Interviewer: The target is the plasmid stabilization system protein from Enterococcaceae: MAGENEQKNYLIFYAASFTESLKENIREWEEELAIPEEKIRTFIQSIDRSINLLKLFPEMYENVASIYGFSEPTYRILIGSIYGIFYRIDHENKRILIGNFFKQKQLHLRF

The starting minibinder is: QSKLEKTVEKLFGLSGEEIKKIRKETKKEGGPSYDSIAERVLKKSKIIISSFYIVVLKIYLDRLDN

Modelled complex:
């Protein structure tokens, strides 16, 4: 066979819930919390770095399915002390689906 | 200049003129997709293109329109 690996890293995909929840949080940062541009930029950069690590280390974060009542394996990235991001892994196809961007204190979280 | 516009300028290396041009393009029927615009913008800014930054830029462009 010509090649052994056609894809070496996991591919990152974003669910609609991620885009919608991130948009609402950005609105809150700018409109309600008046967070300075520099801090928003730095925070976005930290999120980018955390998500990109999953390309190499998909299981580096805790499986929290039982904690949140999810029916399938679901992992949680912790961003600082306030925020989290859910994700799920398709090991067969080397794909990661990024879900909800949430505050750790929120109730009734969905993916 | 609003905080929103300043954030877009600093995060993506865009001028106010460039932002106006992009918003004009996104309002046209049959114009380029947000994905196409985001790739063009991130390539010029020499930011390492990641799918996350495309998502972030699209969110900010949508906020500028609304």
């Amino acid at each position: 066979m010509a090649g052994e690996n056609e894809q070496k890293n996991y591919l990152i995909f974003y669910a609609a819930s991620f885009t919608e929840s991130l948009k609402e949080n950005i609105r809150e940062w700018e409109e309600e919390l008046a967070i300075p541009e520099e801090k928003i930029r730095t925070f976005i950069q930290s999120i980018d770095r955390s998500i990109n690590l999953l390309k190499l280390f998909p299981e580096m974060y805790e499986n929290v399915a039982s904690i949140y009542g999810f029916s399938e394996p679901t992992y949680r990235i912790l961003i600082g002390s306030i925020y989290g991001i859910f994700y799920r892994i398709d090991h067969e196809n080397k794909r990661i689906l990024i879900g909800n961007f949430f505050k750790q204190k929120q109730l009734h979280l969905r993916f | 200049q609003s905080k929103l516009e300043k954030t877009v300028e600093k995060l993506f290396g865009l001028s106010g003129e460039e932002i106006k041009k992009i918003r004009k393009e996104t309002k046209k029927e049959g114009g380029p997709s947000y994905d196409s615009i985001a790739e063009r913008v991130l390539k010029k800014s020499k930011i390492i293109i990641s799918s996350f930054y495309i998502v972030v830029l699209k969110i900010y462009l949508d906020r500028l329109d609304n």

Designer: Every structure and binding outcome here comes from computation, not measurement.

Interviewer: What happens when the binder takes p.Phe52Asn and p.Ile59Phe?

Designer: Predicted affinity decreases sharply, and no reliable pose emerges. In the parent sequence, these helix 4 residues cover a largely hydrophobic target surface: Phe52 around Tyr14, Phe18 and Ile44, and Ile59 around Leu22 and Ile26. Either polar asparagine or bulkier phenylalanine could spoil the fit.

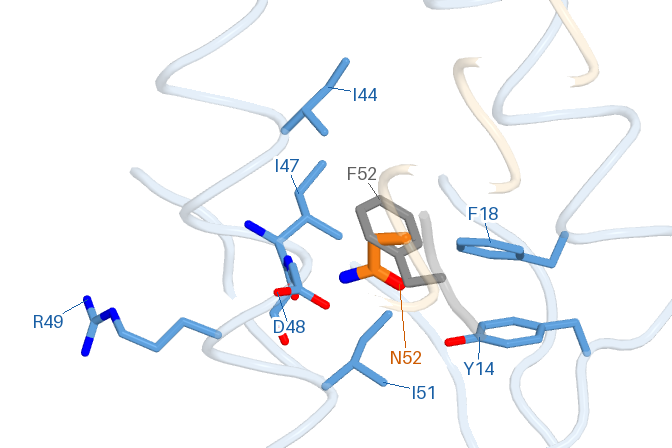
Binder p.Phe52Asn overlaid on the parent pose near target Tyr14, Phe18 and Ile44, with the old side chain gray, the new orange and target residues blue. Dashes in these pictures mark polar contacts in a single prediction; the description keeps to bonds found in a majority of the models.

Interviewer: And p.Tyr53Asn with p.Asp62Thr?

Designer: This candidate is predicted to bind worse. Position 53 loses its contact with target Asp48, and neutral Thr62 cannot keep the salt bridge to target Lys23. Either loss may matter.

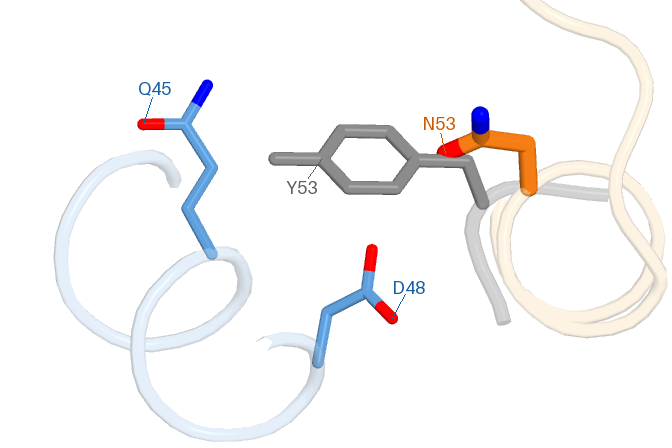
Binder p.Tyr53Asn near target Gln45 and Asp48.

Interviewer: What about p.Thr7Glu, in helix 1?

Designer: It is predicted to bind much worse, with no dependable pose. Thr7 rests against target Glu37, so another carboxylate there is probably repelled.

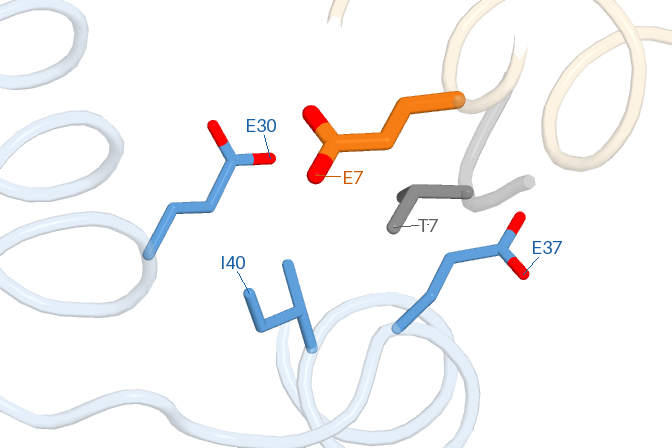
Binder p.Thr7Glu near target Glu30, Glu37 and Ile40.

Interviewer: How do p.Leu4Gln and p.Phe52Ile fare?

Designer: Predicted affinity falls steeply, and the pose is uncertain. Leu4 only grazes target Glu30, whereas Phe52 has broad contacts that isoleucine may not reproduce. The two effects cannot be separated.

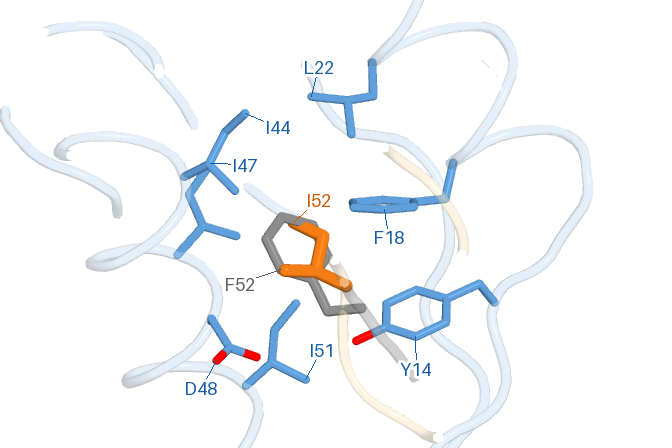
Binder p.Phe52Ile near target Tyr14, Phe18 and Leu22.

Interviewer: And p.Lys3Arg with p.Lys6Arg?

Designer: Predicted affinity increases greatly. Both lysines only brush the target. Arg3 hydrogen-bonds to the backbone of target Glu30 and Ala34, while Arg6 lies against target Glu37. Arginine's reach and hydrogen-bond donors plausibly suit this acidic patch. Both changes enter the parent sequence.

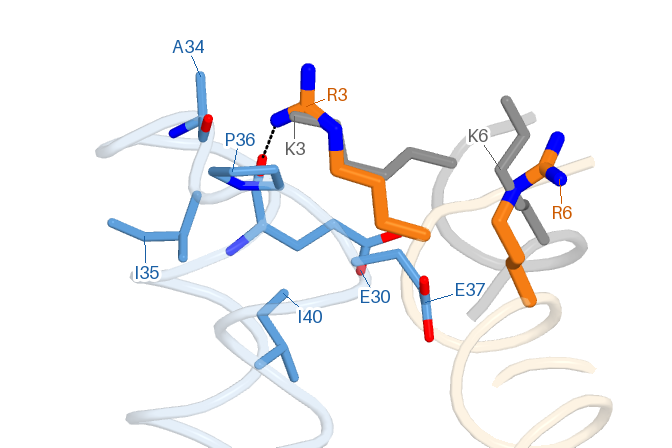
Binder p.Lys3Arg and p.Lys6Arg near target Glu30, Ala34 and Glu37.

Interviewer: What does p.Lys10Pro do?

Designer: The candidate is predicted to bind far worse. Lys10's salt bridge to target Glu37 disappears, although Pro10 still touches target Arg41. Proline may also distort helix 1, and the binder's Arg3 loses contacts.

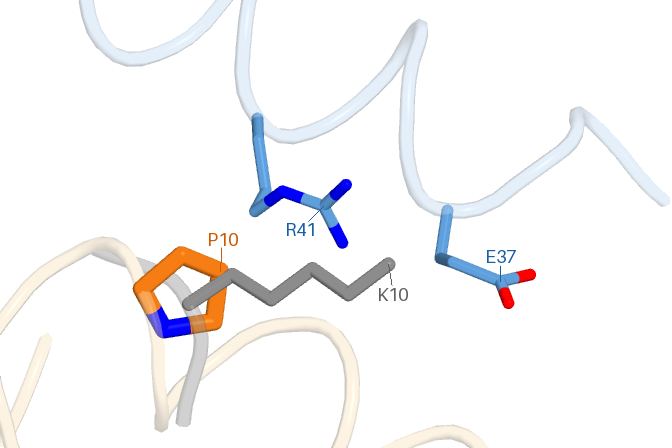
Binder p.Lys10Pro near target Glu37 and Arg41.

Interviewer: How about p.Ser50Thr with p.Tyr53Lys?

Designer: Predicted affinity drops substantially, leaving no trustworthy pose. In the parent sequence, loop residue Ser50 and Tyr53 both hydrogen-bond to target Asp48. Lysine might seem a natural partner for that acid, but threonine's extra methyl could crowd the loop. Neither change can be singled out.

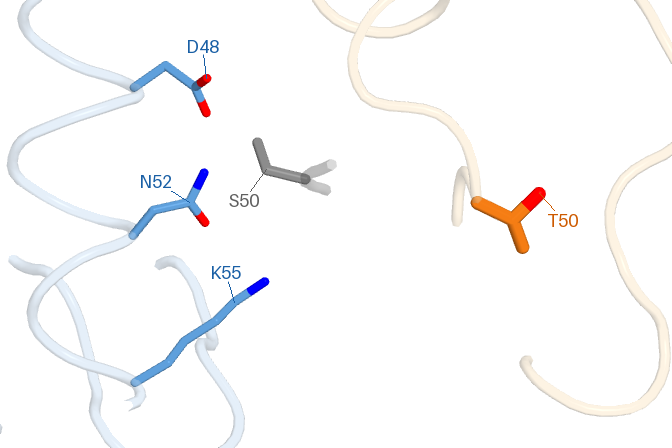
Binder p.Ser50Thr overlaid on the parent pose near target Asp48 and Asn52.

Interviewer: And p.Tyr53Glu?

Designer: It is predicted to bind better and becomes the parent sequence. Glu53 gives up tyrosine's hydrogen bond and puts a negative charge near target Asp48, so its contacts don't explain the gain.

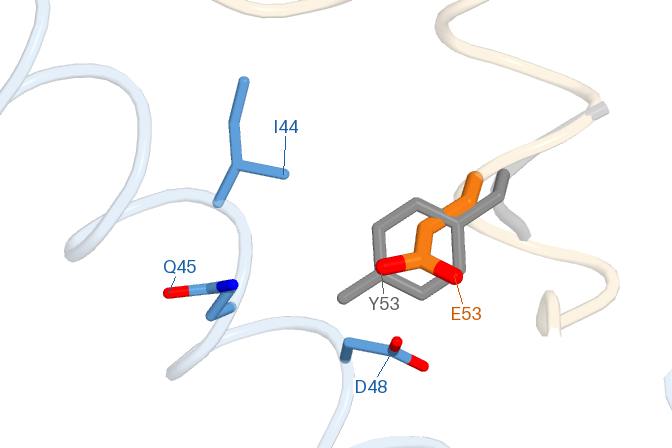
Binder p.Tyr53Glu near target Ile44, Gln45 and Asp48.

Interviewer: What comes of p.Phe52His?

Designer: A large decrease in predicted affinity, without a credible pose. Histidine keeps a ring, but a smaller, polar one, probably ill suited to target Phe18, Leu22 and Ile47.

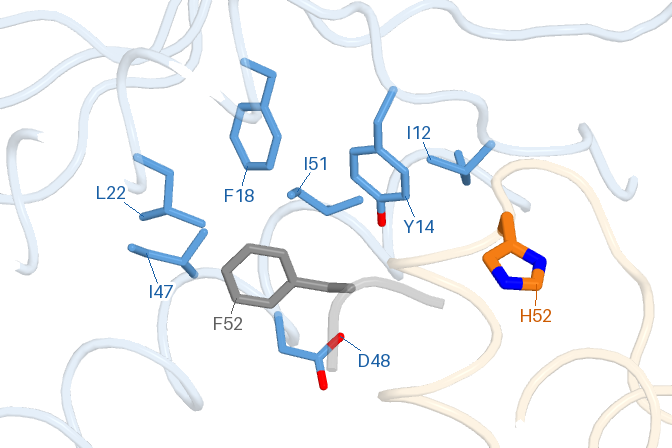
Binder p.Phe52His overlaid on the parent pose near target Phe18, Leu22 and Ile47.

Interviewer: And p.Phe52Trp?

Designer: That is predicted to bind much worse, also with an unreliable pose. Tryptophan is hydrophobic but larger, which suggests that the target pocket around Phe52 selects for shape too.

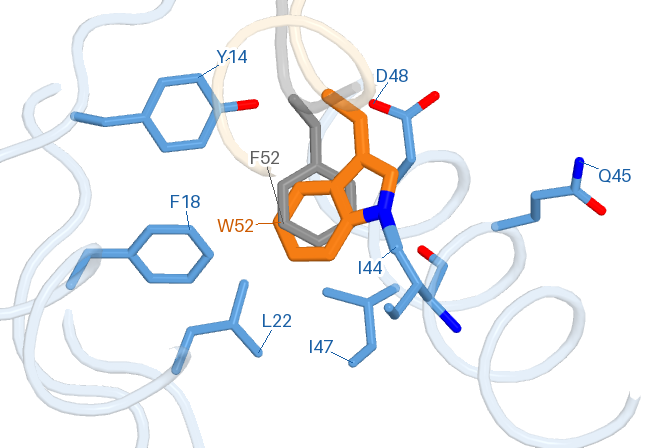
Binder p.Phe52Trp near target Tyr14, Phe18 and Ile44.

Interviewer: What about p.Ser2Lys with p.Ser50Tyr?

Designer: Predicted affinity decreases markedly, and the binder's placement is uncertain. Ser2 hardly reaches target Glu30, while Ser50 hydrogen-bonds to target Asp48. Both candidates replacing Ser50 hint that it needs to stay small, but each carries another change.

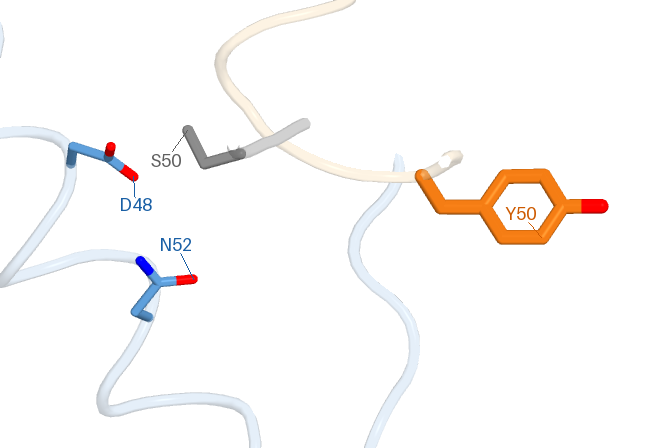
Binder p.Ser50Tyr overlaid on the parent pose near target Asp48 and Asn52.

Interviewer: How do p.Arg3Lys and p.Thr7Ile turn out?

Designer: Predicted affinity increases, and both are carried forward. The restored Lys3 keeps hydrogen bonds with target Glu30 and Ile35. Where Thr7 touches only target Arg41, Ile7 also reaches target Glu37 and Ile40. Extra nonpolar contact may help, though neither change appears alone. Evidently the modelled interface does not require Arg3.

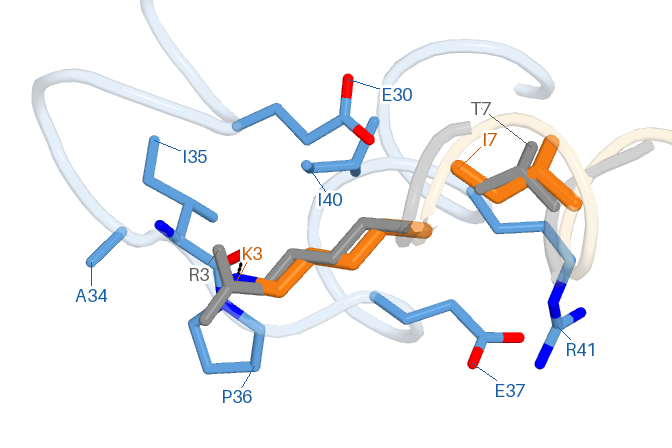
Binder p.Arg3Lys and p.Thr7Ile near target Glu30, Glu37, Ile40 and Arg41.

Interviewer: And p.Arg6Tyr?

Designer: The candidate is predicted to bind far worse and has no convincing pose. Arg6 forms a salt bridge with target Glu37, which uncharged tyrosine cannot replace.

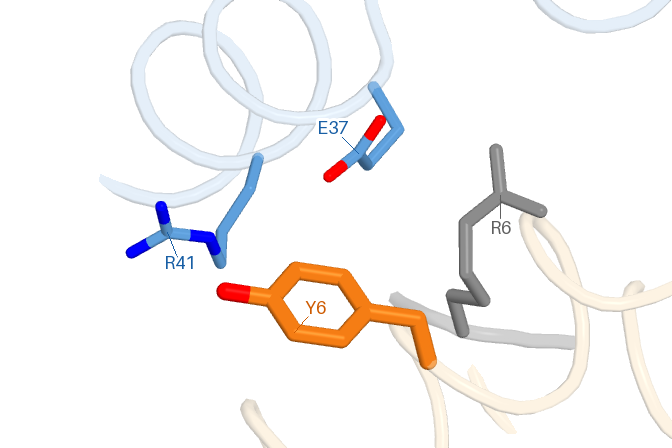
Binder p.Arg6Tyr near target Glu37 and Arg41.

Interviewer: What happens with p.Leu4Lys and p.Phe52His?

Designer: Predicted affinity falls heavily, with the pose unresolved. Leu4 has a backbone hydrogen bond with target Glu30, but histidine in place of Phe52 is already damaging alone, so this says little about Lys4.

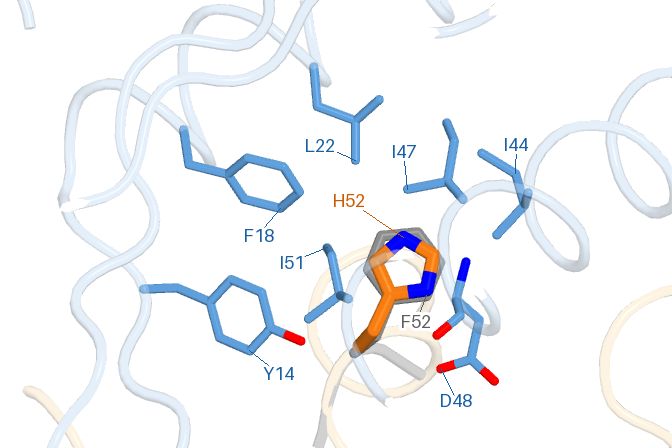
Binder p.Phe52His near target Tyr14, Phe18 and Ile47.

Interviewer: And p.Ile7Tyr?

Designer: It is predicted to bind much worse, and no dependable pose is found. Ile7 nestles against target Glu37, Ile40 and Arg41, where a phenol ring may be too bulky.

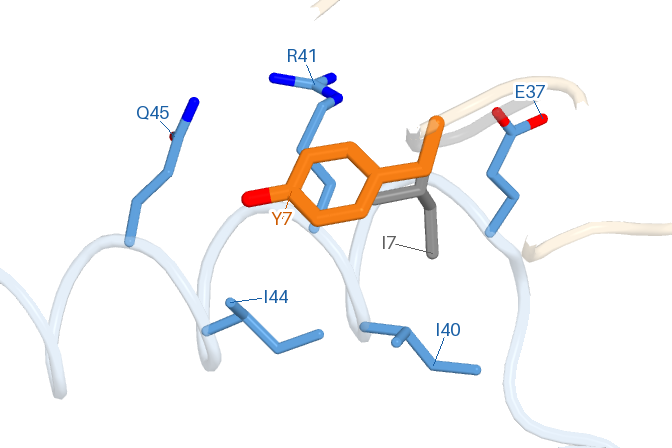
Binder p.Ile7Tyr near target Glu37, Ile40 and Arg41.

Interviewer: What does p.Leu4His do?

Designer: Predicted affinity decreases sharply. Leu4's backbone hydrogen bond with target Glu30 gives way to a glancing contact. Binder Lys3 also loses target Glu30, and Ile7 loses target Ile40, suggesting that leucine helps seat helix 1.

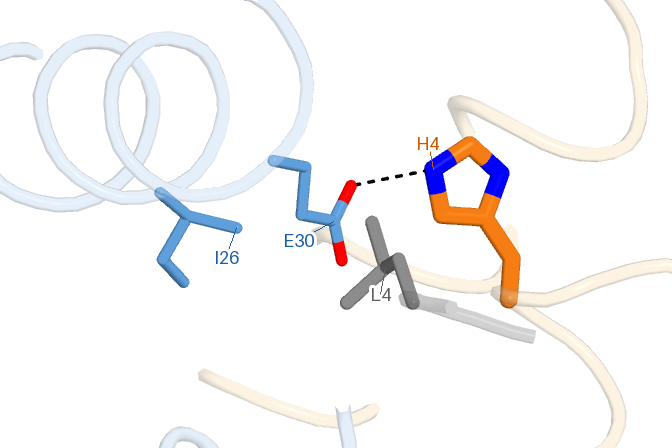
Binder p.Leu4His near target Ile26 and Glu30.

Interviewer: And p.Lys3Glu with p.Ile7Leu?

Designer: This pair is predicted to bind far worse, and the pose moves. Glu3 makes none of lysine's lasting contacts, perhaps repelled by target Glu30 and Glu37. Leu7 keeps target Glu37 but loses Ile40 and Arg41. Either change could contribute.

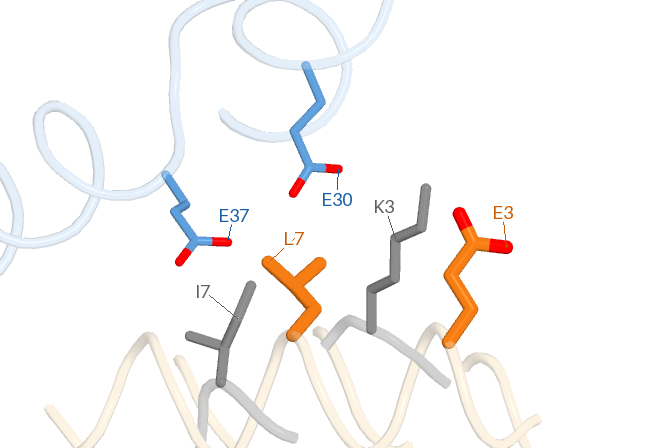
Binder p.Lys3Glu and p.Ile7Leu near target Glu30 and Glu37, with the parent binder overlaid on the new pose.

Interviewer: Which design is best overall?

Designer: The one carrying p.Lys6Arg, p.Thr7Ile and p.Tyr53Glu, predicted to bind far better than the start, with a confidently modelled interface: QSKLERIVEKLFGLSGEEIKKIRKETKKEGGPSYDSIAERVLKKSKIIISSFEIVVLKIYLDRLDN

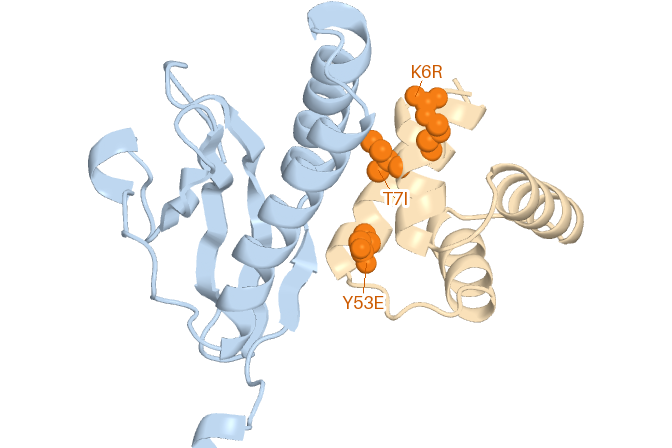
The final complex, with the target pale blue, the binder pale orange and side chains that differ from the start as orange spheres.

Interviewer: What does this target want from a binder?

Designer: On helix 4, the predictions favor Phe52 in the target's pocket of Tyr14, Phe18, Leu22, Ile44 and Ile47, with Val55 and Ile59 extending the nonpolar contact. Binder Ser50 hydrogen-bonds to target Asp48, while Asp62 and Arg63 pair with target Lys23 and Glu30. Glutamate is favored at binder position 53, for unclear reasons.

On helix 1, they favor positive side chains at 3, 6 and 10 facing the target's Glu30 and Glu37 patch, leucine at 4, and a compact hydrophobic residue such as isoleucine at 7. They disfavor a polar or oversized ring at 52, glutamate or tyrosine at 7, tyrosine at 6, histidine at 4 and proline at 10. Less certainly, they argue against an acid at 3 or added bulk at 50.